Biochemist: The target is a DUF7508 domain-containing protein from the TACK group: MLNRDNTWSDWLDFNEETISKIPQSAGVYMMHASMKILFIGGSENIKKSIQEKEKEPCISKATRVRYMQTGSYEQVSEDLIKDYQDRHEGNIPQCMSVG

The starting nanobody is: QVQLVESGGGLVQAGGSLRLSCAASGRDSSIKSAGWFRQAQGKEREFVATIWLKYGIKYYTNSVKGRFTISRDDATNTVYLQMNSLKPEDTAIYYCAAGESGFFFLLDPGGTFNYWGQGTQVTVSS

The predicted pose of the binder on its target:
Amino acid sequence: MLNRDNTWSDWLDFNEETISKIPQSAGVYMMHASMKILFIGGSENIKKSIQEKEKEPCISKATRVRYMQTGSYEQVSEDLIKDYQDRHEGNIPQCMSVG
Amino acid sequence: QVQLVESGGGLVQAGGSLRLSCAASGRDSSIKSAGWFRQAQGKEREFVATIWLKYGIKYYTNSVKGRFTISRDDATNTVYLQMNSLKPEDTAIYYCAAGESGFFFLLDPGGTFNYWGQGTQVTVSS
């Protein structure tokens, strides 16, 4: 029953302890530092995806992570990115541009 | 333009329940989110709950998790806040809000919402 309660987690510390508790499920997640969103992602396994992204130099600077379990992760992540762009002059989150 | 009208406030005993309604008049396809805020006497307005209308994705402030539920009825263009297990500290003026982003209320809730209702008083007596 993937979307019955469709609720975001709190902003959690972005560290190994937190990541170990993230469910191995489909969903979306985002990371920020100093209240600036750095990355928005969706995956069939958010725990694994977050573990891989943590290793990237840009994303490793994030201090907070939050996630939401959903089977609709592709559409939800696309719309989250679109909403970010609508509020940031068309720019995508800093760590989603390779550079 | 969108006008928001809250209803359902009132006086209730601790442990009781209330259901707030927020009816939107006018149609604006740019509206993506709705939410509830509250302001207790002498305090700043604080975030309570929000819903991303397209997906039904919700977020709640910590003090109401497990007690309050935000929902919507697309047929009547109405958003609800079901408030259960009410406590005296829930006493406040409750405001409905609507915004053009499903996302940014999570980082800057005060700046995310474009439309606001006039508020409805909720008083929880011990």
């Amino acid at each position: 029953m993937l979307n019955r309660d469709n609720t975001w987690s709190d902003w959690l510390d972005f560290n190994e302890e937190t990541i170990s508790k993230i469910p191995q499920s489909a969903g979306v997640y985002m990371m920020h530092a100093s209240m600036k969103i750095l990355f928005i992602g969706g995956s069939e396994n958010i725990k694994k995806s977050i573990q891989e992204k943590e290793k990237e130099p840009c994303i490793s600077k994030a201090t907070r992570v939050r996630y939401m379990q959903t089977g609709s992760y592709e559409q939800v992540s696309e719309d989250l990115i679109k909403d970010y762009q609508d509020r940031h002059e068309g720019n995508i989150p800093q760590c989603m541009s390779v550079g | 333009q969108v006008q928001l009208v809250e209803s359902g406030g009132g006086l209730v005993q601790a442990g009781g329940s209330l259901r707030l309604s927020c009816a939107a008049s006018g149609r604006d396809s740019s509206i993506k989110s709705a939410g509830w805020f509250r302001q207790a006497q002498g305090k700043e307005r604080e975030f309570v709950a929000t819903i991303w209308l397209k997906y039904g994705i919700k977020y709640y402030t910590n003090s109401v998790k497990g007690r309050f539920t935000i929902s919507r009825d697309d047929a009547t263009n109405t958003v609800y806040l079901q408030m259960n297990s009410l406590k005296p500290e829930d006493t406040a003026i409750y405001y409905c809000a609507a915004g053009e982003s499903g996302f940014f209320f999570l980082l800057d809730p005060g700046g995310t919402f474009n439309y606001w209702g006039q508020g409805t008083q909720v008083t929880v007596s011990s």

Structural biologist: All structures and outcomes here are computed predictions, untested by experiment.

Biochemist: In the binder's CDR2, Lys54 forms a salt bridge with target Asp79, and Ile57 rests against target Asn6, Trp8, Met68 and Val76. Would I regret ordering Lys54Arg/Ile57Glu?

Structural biologist: Probably; predicted binding is much worse, and no reliable pose emerges. Glutamate may be costly in that greasy patch, though either substitution could be responsible.

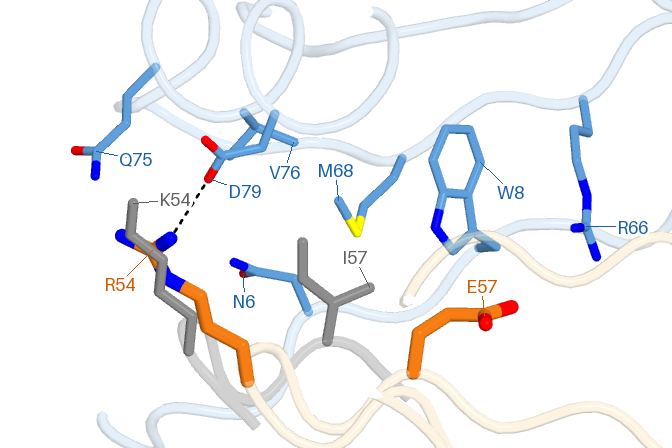
Lys54Arg/Ile57Glu near target Trp8, Met68 and Asp79, with old side chains gray, new ones orange and target residues blue. The close-ups each come from a single predicted structure, whose polar contacts are dashed; the discussion ignores those that don't recur across predictions.

Biochemist: CDR1's Lys32 has no stable contact, while CDR3's Leu106 touches target Trp8 and Arg66. Tell me plainly whether Lys32Arg/Leu106Ile helps or harms.

Structural biologist: It harms predicted binding. Arg32 pairs with target Asp83 and Asp86, but Ile106 disengages, so lost packing may outweigh the salt bridges.

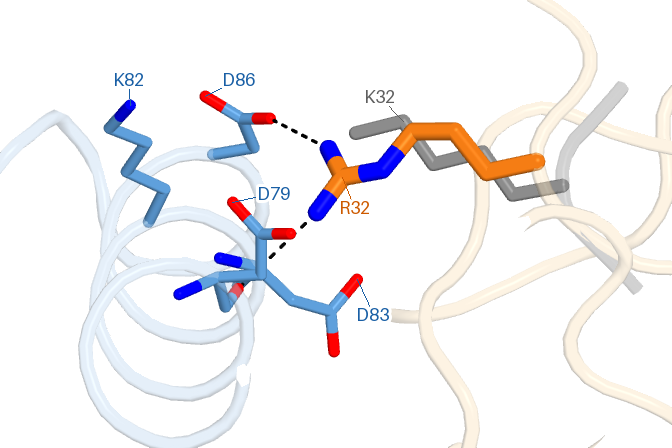
Lys32Arg near target Asp83 and Asp86.

Biochemist: CDR2's Lys58 bonds backbone to backbone with target Asn6 and Trp8; CDR3's Leu107 meets target Trp11, Met35 and Ile37. Is Lys58Thr/Leu107Phe weaker, as my colleague thinks?

Structural biologist: No, it is predicted to bind more strongly and becomes the current lead. Thr58 keeps the pairing and adds hydrogen bonds to target Thr7 and the Asn6 backbone, while Phe107 additionally reaches target His32. Either gain could explain it.

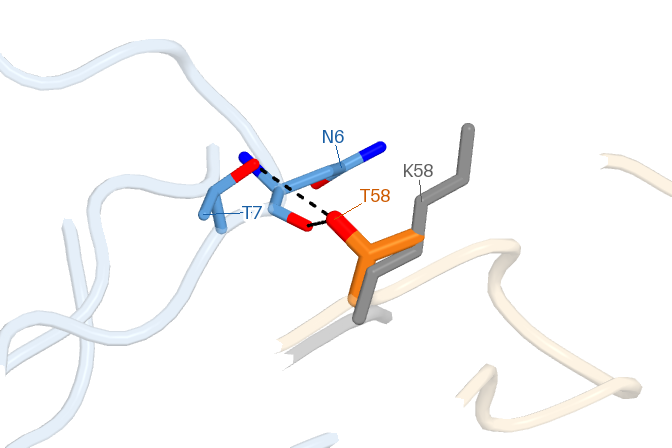
Lys58Thr near target Asn6 and Thr7.

Biochemist: CDR3's Gly102 hydrogen-bonds through its backbone to target Asp83. Is Gly102Val an order I'd regret?

Structural biologist: No, modelled binding improves, making this the current lead. Valine keeps the bond and nestles against Asp83, while binder Phe103 gains contact with target Met30 and Ile40. Replacing flexible glycine may steady the loop.

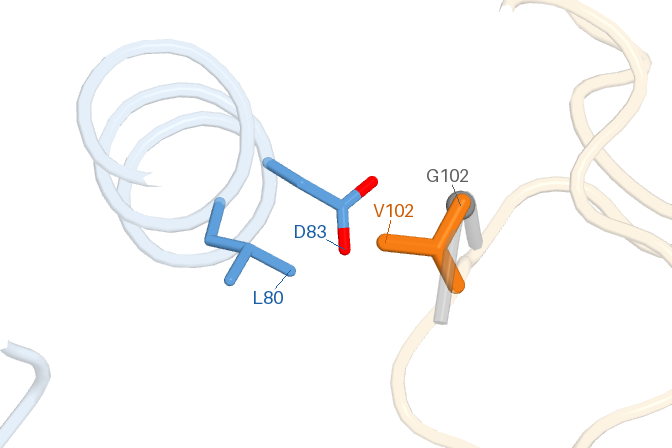
Gly102Val near target Leu80 and Asp83, with the old binder laid onto the new pose.

Biochemist: Phe103 sits among target Met30, Ile37, Ile40, Leu80, Asp83 and Tyr84. Does Phe103Gly help or harm?

Structural biologist: It harms computed binding. Glycine only grazes target Asp83 and Arg87. Binder Leu106 picks up target Leu80, Asp83 and Tyr84, but apparently cannot replace the ring in this version of the loop.

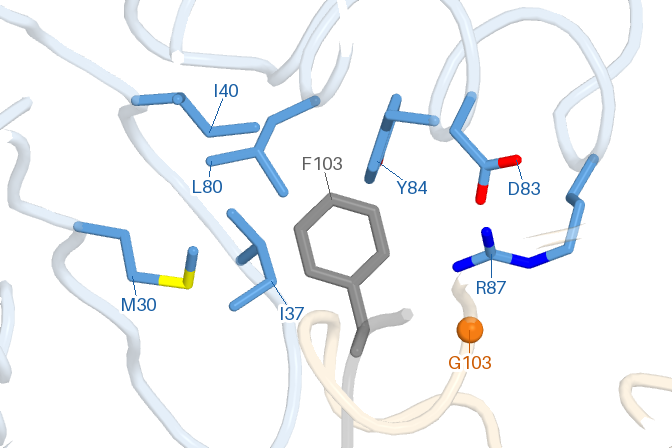
Phe103Gly near target Met30, Ile40, Leu80 and Tyr84.

Biochemist: Val102 holds target Asp83, and Phe103 fills that largely hydrophobic pocket. My colleague expects Val102Gly/Phe103Pro to trail the current lead. Do you?

Structural biologist: Yes, by a wide predicted margin. Gly102 retains the backbone bond, but Pro103 makes no lasting contact. Undoing the helpful valine probably compounds the ring's loss.

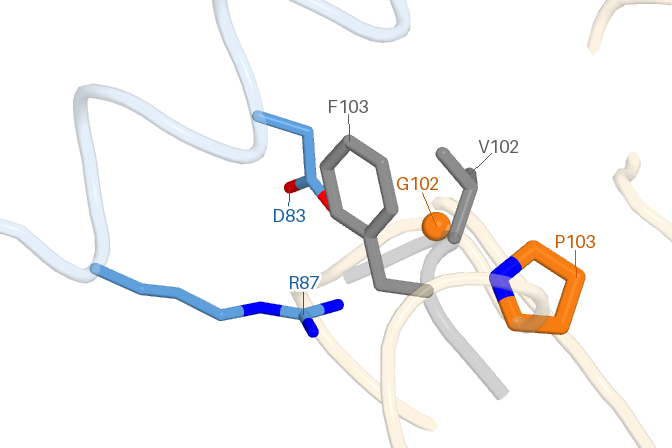
Val102Gly/Phe103Pro near target Asp83 and Arg87, with the old binder laid onto the new pose.

Biochemist: CDR2's Tyr55 lies along target Gln75, Val76 and Asp79, hydrogen-bonding to Asp79 and the Gln75 backbone. Phe107 now touches target His32 and Met35. Would I regret Tyr55Asn/Phe107Tyr?

Structural biologist: Probably; predicted binding falls sharply. Asn55 merely brushes target Val76, and Tyr107 loses its hold. Asparagine may be too small to cover the helix, and the added hydroxyl at 107 may also cost something.

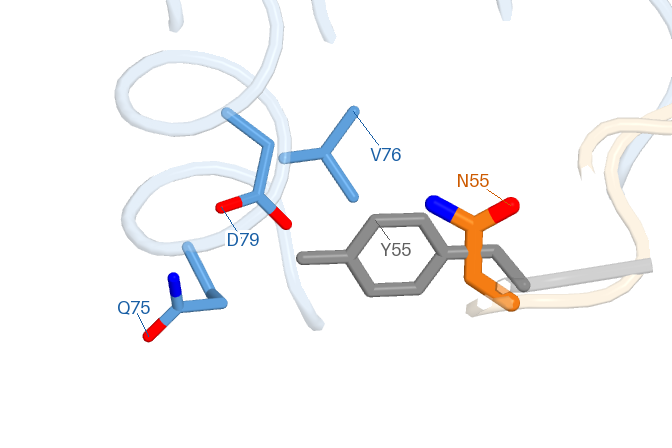
Tyr55Asn near target Gln75, Val76 and Asp79.

Biochemist: CDR3's Ser101 hydrogen-bonds to target Asp83 and Arg87, beside Val102 on Asp83. Plainly, does Ser101Asp/Val102Lys help or harm?

Structural biologist: It harms modelled binding. Asp101 pairs with Arg87 but sits near Asp83, likely causing repulsion. Lys102 loses the backbone bond, and binder Lys32 loses the salt bridges it makes to target Asp83 and Asp86 in the current lead.

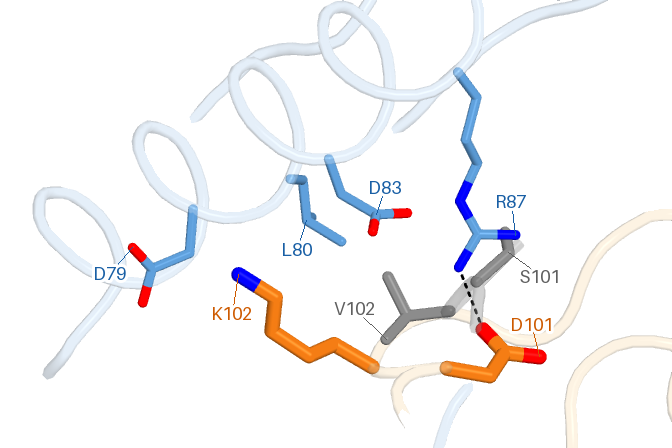
Ser101Asp/Val102Lys near target Asp83 and Arg87.

Biochemist: Lys54 pairs with target Asp79, and Val102 engages target Asp83. Is my colleague right that Lys54Ala/Val102Tyr binds more poorly?

Structural biologist: Yes, far more poorly in the prediction. Tyr102 preserves valine's contacts, but Ala54 loses the salt bridge, and binder Trp52 leaves target Val76 and Asp79. I suspect the missing charge, though this trial doesn't isolate it.

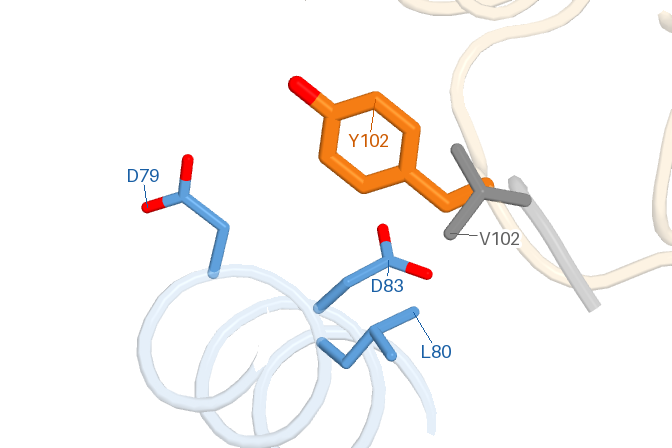
Val102Tyr near target Asp79, Leu80 and Asp83.

Biochemist: CDR2's Trp52 covers target Val76, Asp79 and Leu80, and Phe103 occupies its pocket. Would I be sorry to order Trp52Tyr/Phe103Arg?

Structural biologist: Probably; expected binding is far worse, with no dependable pose to interpret. Burying arginine's charge could be costly, as could shrinking the tryptophan.

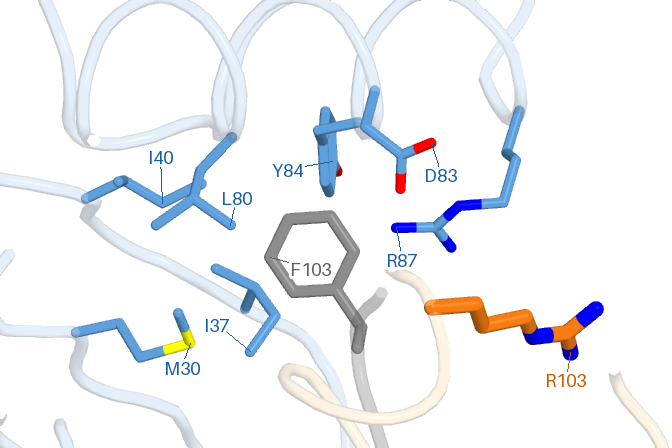
Phe103Arg near target Met30, Ile40 and Leu80.

Biochemist: With Ser101 bonding to target Asp83 and Arg87, and Phe103 in the pocket, does Ser101Ala/Phe103Met help or harm?

Structural biologist: Neither, really; predicted binding is similar. Ala101 loses the hydrogen bonds but still touches Arg87. Met103 contacts target Met30, Ile40, Leu80 and Asp83, adding a backbone bond to Asp83, so a flexible hydrophobic chain seems adequate.

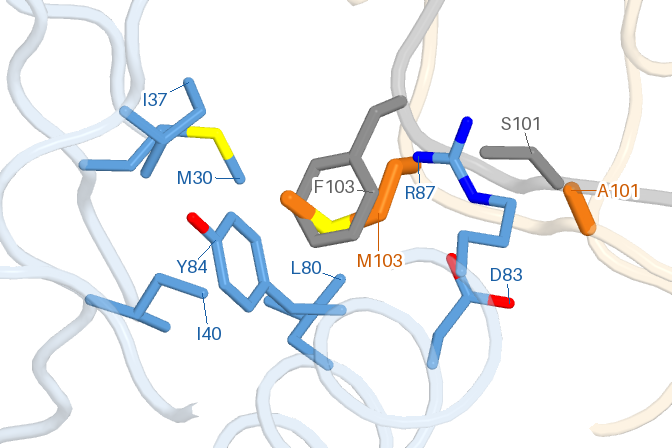
Ser101Ala/Phe103Met near target Met30, Leu80, Asp83 and Arg87.

Biochemist: Tyr55 spans target Gln75, Val76 and Asp79; CDR3's Phe104 has no regular partner. My colleague thinks Tyr55His/Phe104Tyr weakens binding. Your opinion?

Structural biologist: No, computed binding is comparable. His55 keeps the Val76 contact and Asp79 hydrogen bond, while Tyr104 stays unengaged. A ring that can hydrogen-bond may suffice at 55.

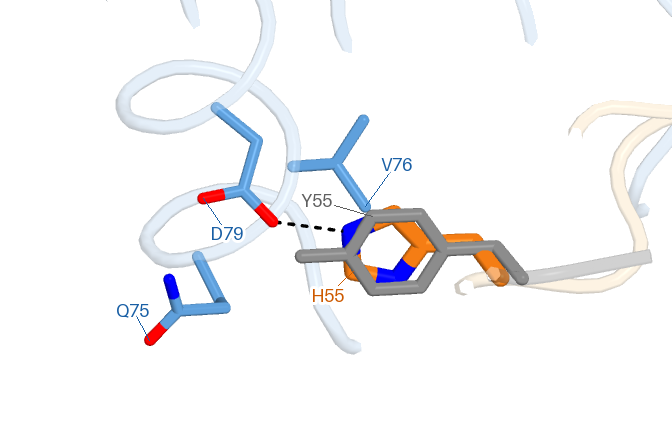
Tyr55His near target Gln75, Val76 and Asp79.

Biochemist: Return to Ser101, on target Asp83 and Arg87, and pocket-bound Phe103. Would I regret Ser101Lys/Phe103Trp?

Structural biologist: Probably; modelled binding worsens. Lys101 leans on Arg87 without serine's bonds, Trp103 only skims Arg87, and binder Lys32 loses its salt bridges. Tryptophan may be too bulky for the pocket.

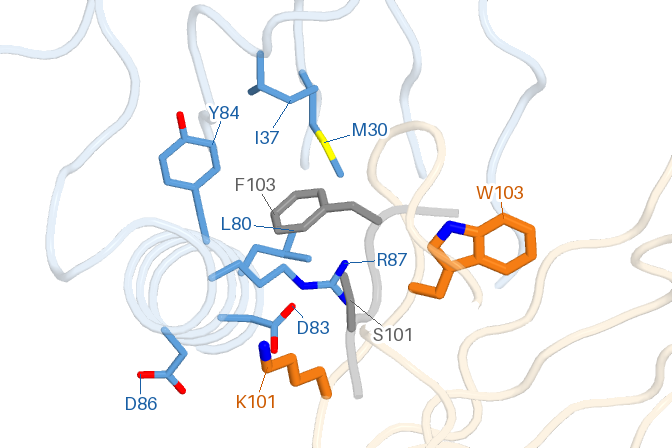
Ser101Lys/Phe103Trp near target Asp83, Tyr84 and Arg87.

Biochemist: Thr58 pairs with the target backbone at Asn6 and Trp8 and bonds to Thr7, while Phe104 is unengaged. Does Thr58Arg/Phe104Leu help or harm?

Structural biologist: Neither, by prediction. Arg58 loses the Thr7 bond but keeps the backbone pairing, which probably matters more. Leu104 scarcely reaches target Arg66.

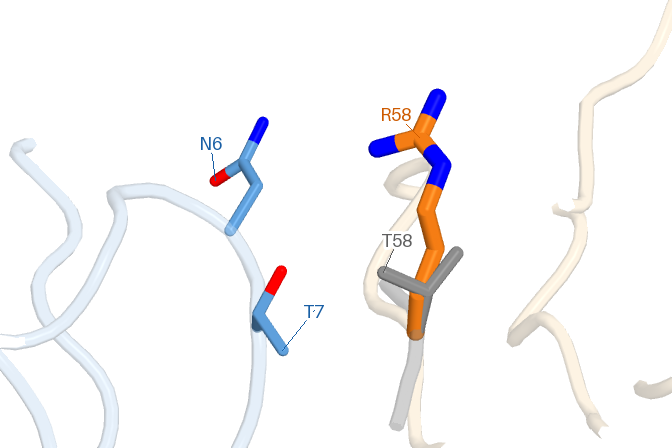
Thr58Arg near target Asn6 and Thr7.

Biochemist: Ile57 contacts target Asn6, Trp8, Met68 and Val76; CDR3's Phe105 holds nothing consistently. Is Ile57Ala/Phe105Gln weaker, as my colleague suspects?

Structural biologist: No, it is predicted to bind better and becomes the current lead. Ala57 retains only Met68, Gln105 stays free, and binder Gly56 gains a backbone bond to target Asn6. Alanine may let CDR2 settle closer, or glutamine may suit an unburied position better.

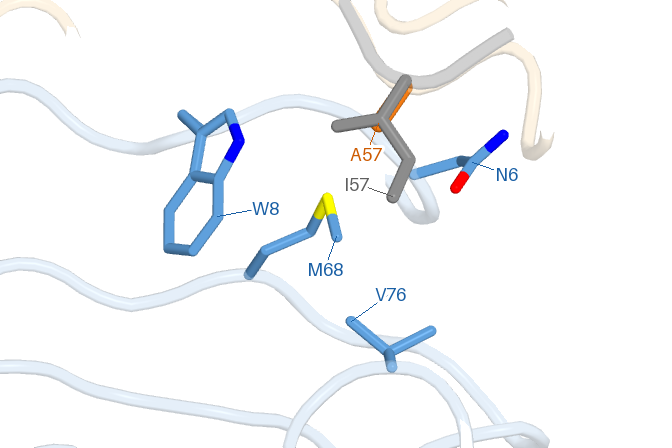
Ile57Ala near target Asn6, Trp8, Met68 and Val76.

Biochemist: Thr58 bonds to target Thr7, and Val102's backbone to target Asp83. Would I regret ordering Thr58Lys/Val102Pro?

Structural biologist: Probably; computed binding declines. Both bonds disappear, along with binder Lys32's salt bridges, although Lys58 keeps the backbone pairing. Proline still touches Asp83 but has no amide hydrogen to donate, which likely contributes.

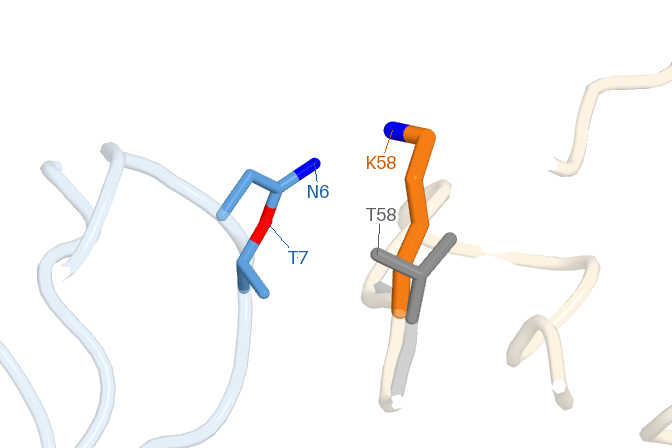
Thr58Lys near target Asn6 and Thr7.

Biochemist: Phe103 still fills the pocket, and Phe107 now touches only target Met35. Does Phe103Gly/Phe107Asp help or harm?

Structural biologist: Neither, really; predicted binding holds, though neither new residue keeps a contact. Binder Phe104 engages target Trp8 and Arg66, and Gln105 bonds to target Arg87. The loop may compensate by rearranging, but the contacts don't fully explain why losing Phe103 is tolerated here.

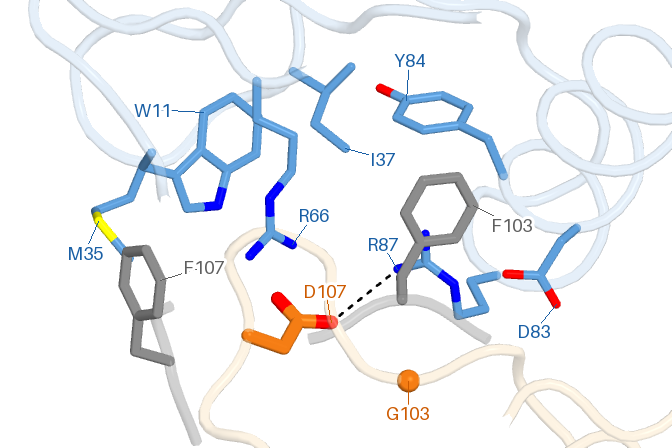
Phe103Gly/Phe107Asp near target Met35, Ile37, Tyr84 and Arg87.

Biochemist: Which design comes out best?

Structural biologist: The one carrying Ile57Ala/Lys58Thr/Gly102Val/Phe105Gln/Leu107Phe, with a confidently modelled interface and far better predicted binding than the start: QVQLVESGGGLVQAGGSLRLSCAASGRDSSIKSAGWFRQAQGKEREFVATIWLKYGATYYTNSVKGRFTISRDDATNTVYLQMNSLKPEDTAIYYCAAGESVFFQLFDPGGTFNYWGQGTQVTVSS

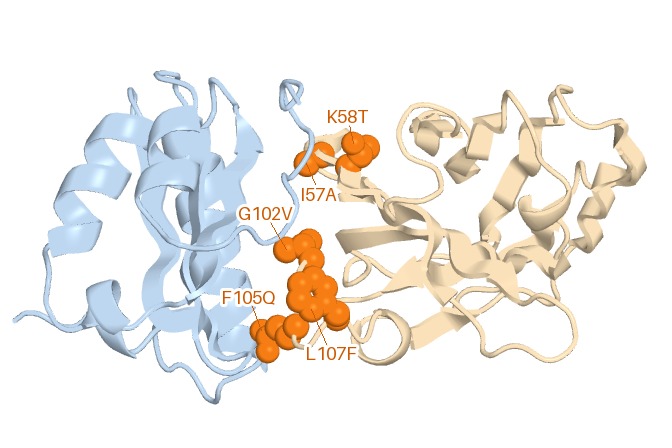
The final complex, with the target pale blue, the binder pale orange and side chains that differ from the start as orange spheres.

Biochemist: So what does this target want from a binder?

Structural biologist: The predictions favor matching its acidic helical face: binder Lys54 against target Asp79, and binder Lys32 against target Asp83 and Asp86. Binder Trp52 and a hydrogen-bonding ring at 55 cover the area around target Val76. Binder position 58 pairs its backbone with target Asn6 and Trp8, and a small, uncharged residue fits at 57.

In CDR3, they favor a small neutral residue at 101, valine at 102 with its backbone bonded to target Asp83, and phenylalanine or methionine at 103 in the hydrophobic pocket, although one variant manages without. Position 104 is tolerant, and 105 can be polar.

They argue against charge at 57 or 103, tryptophan at 103, proline at 102 or 103, an acid beside target Asp83, and giving up Lys54 or the ring at 55. Those warnings come from paired substitutions, so individual blame remains an inference.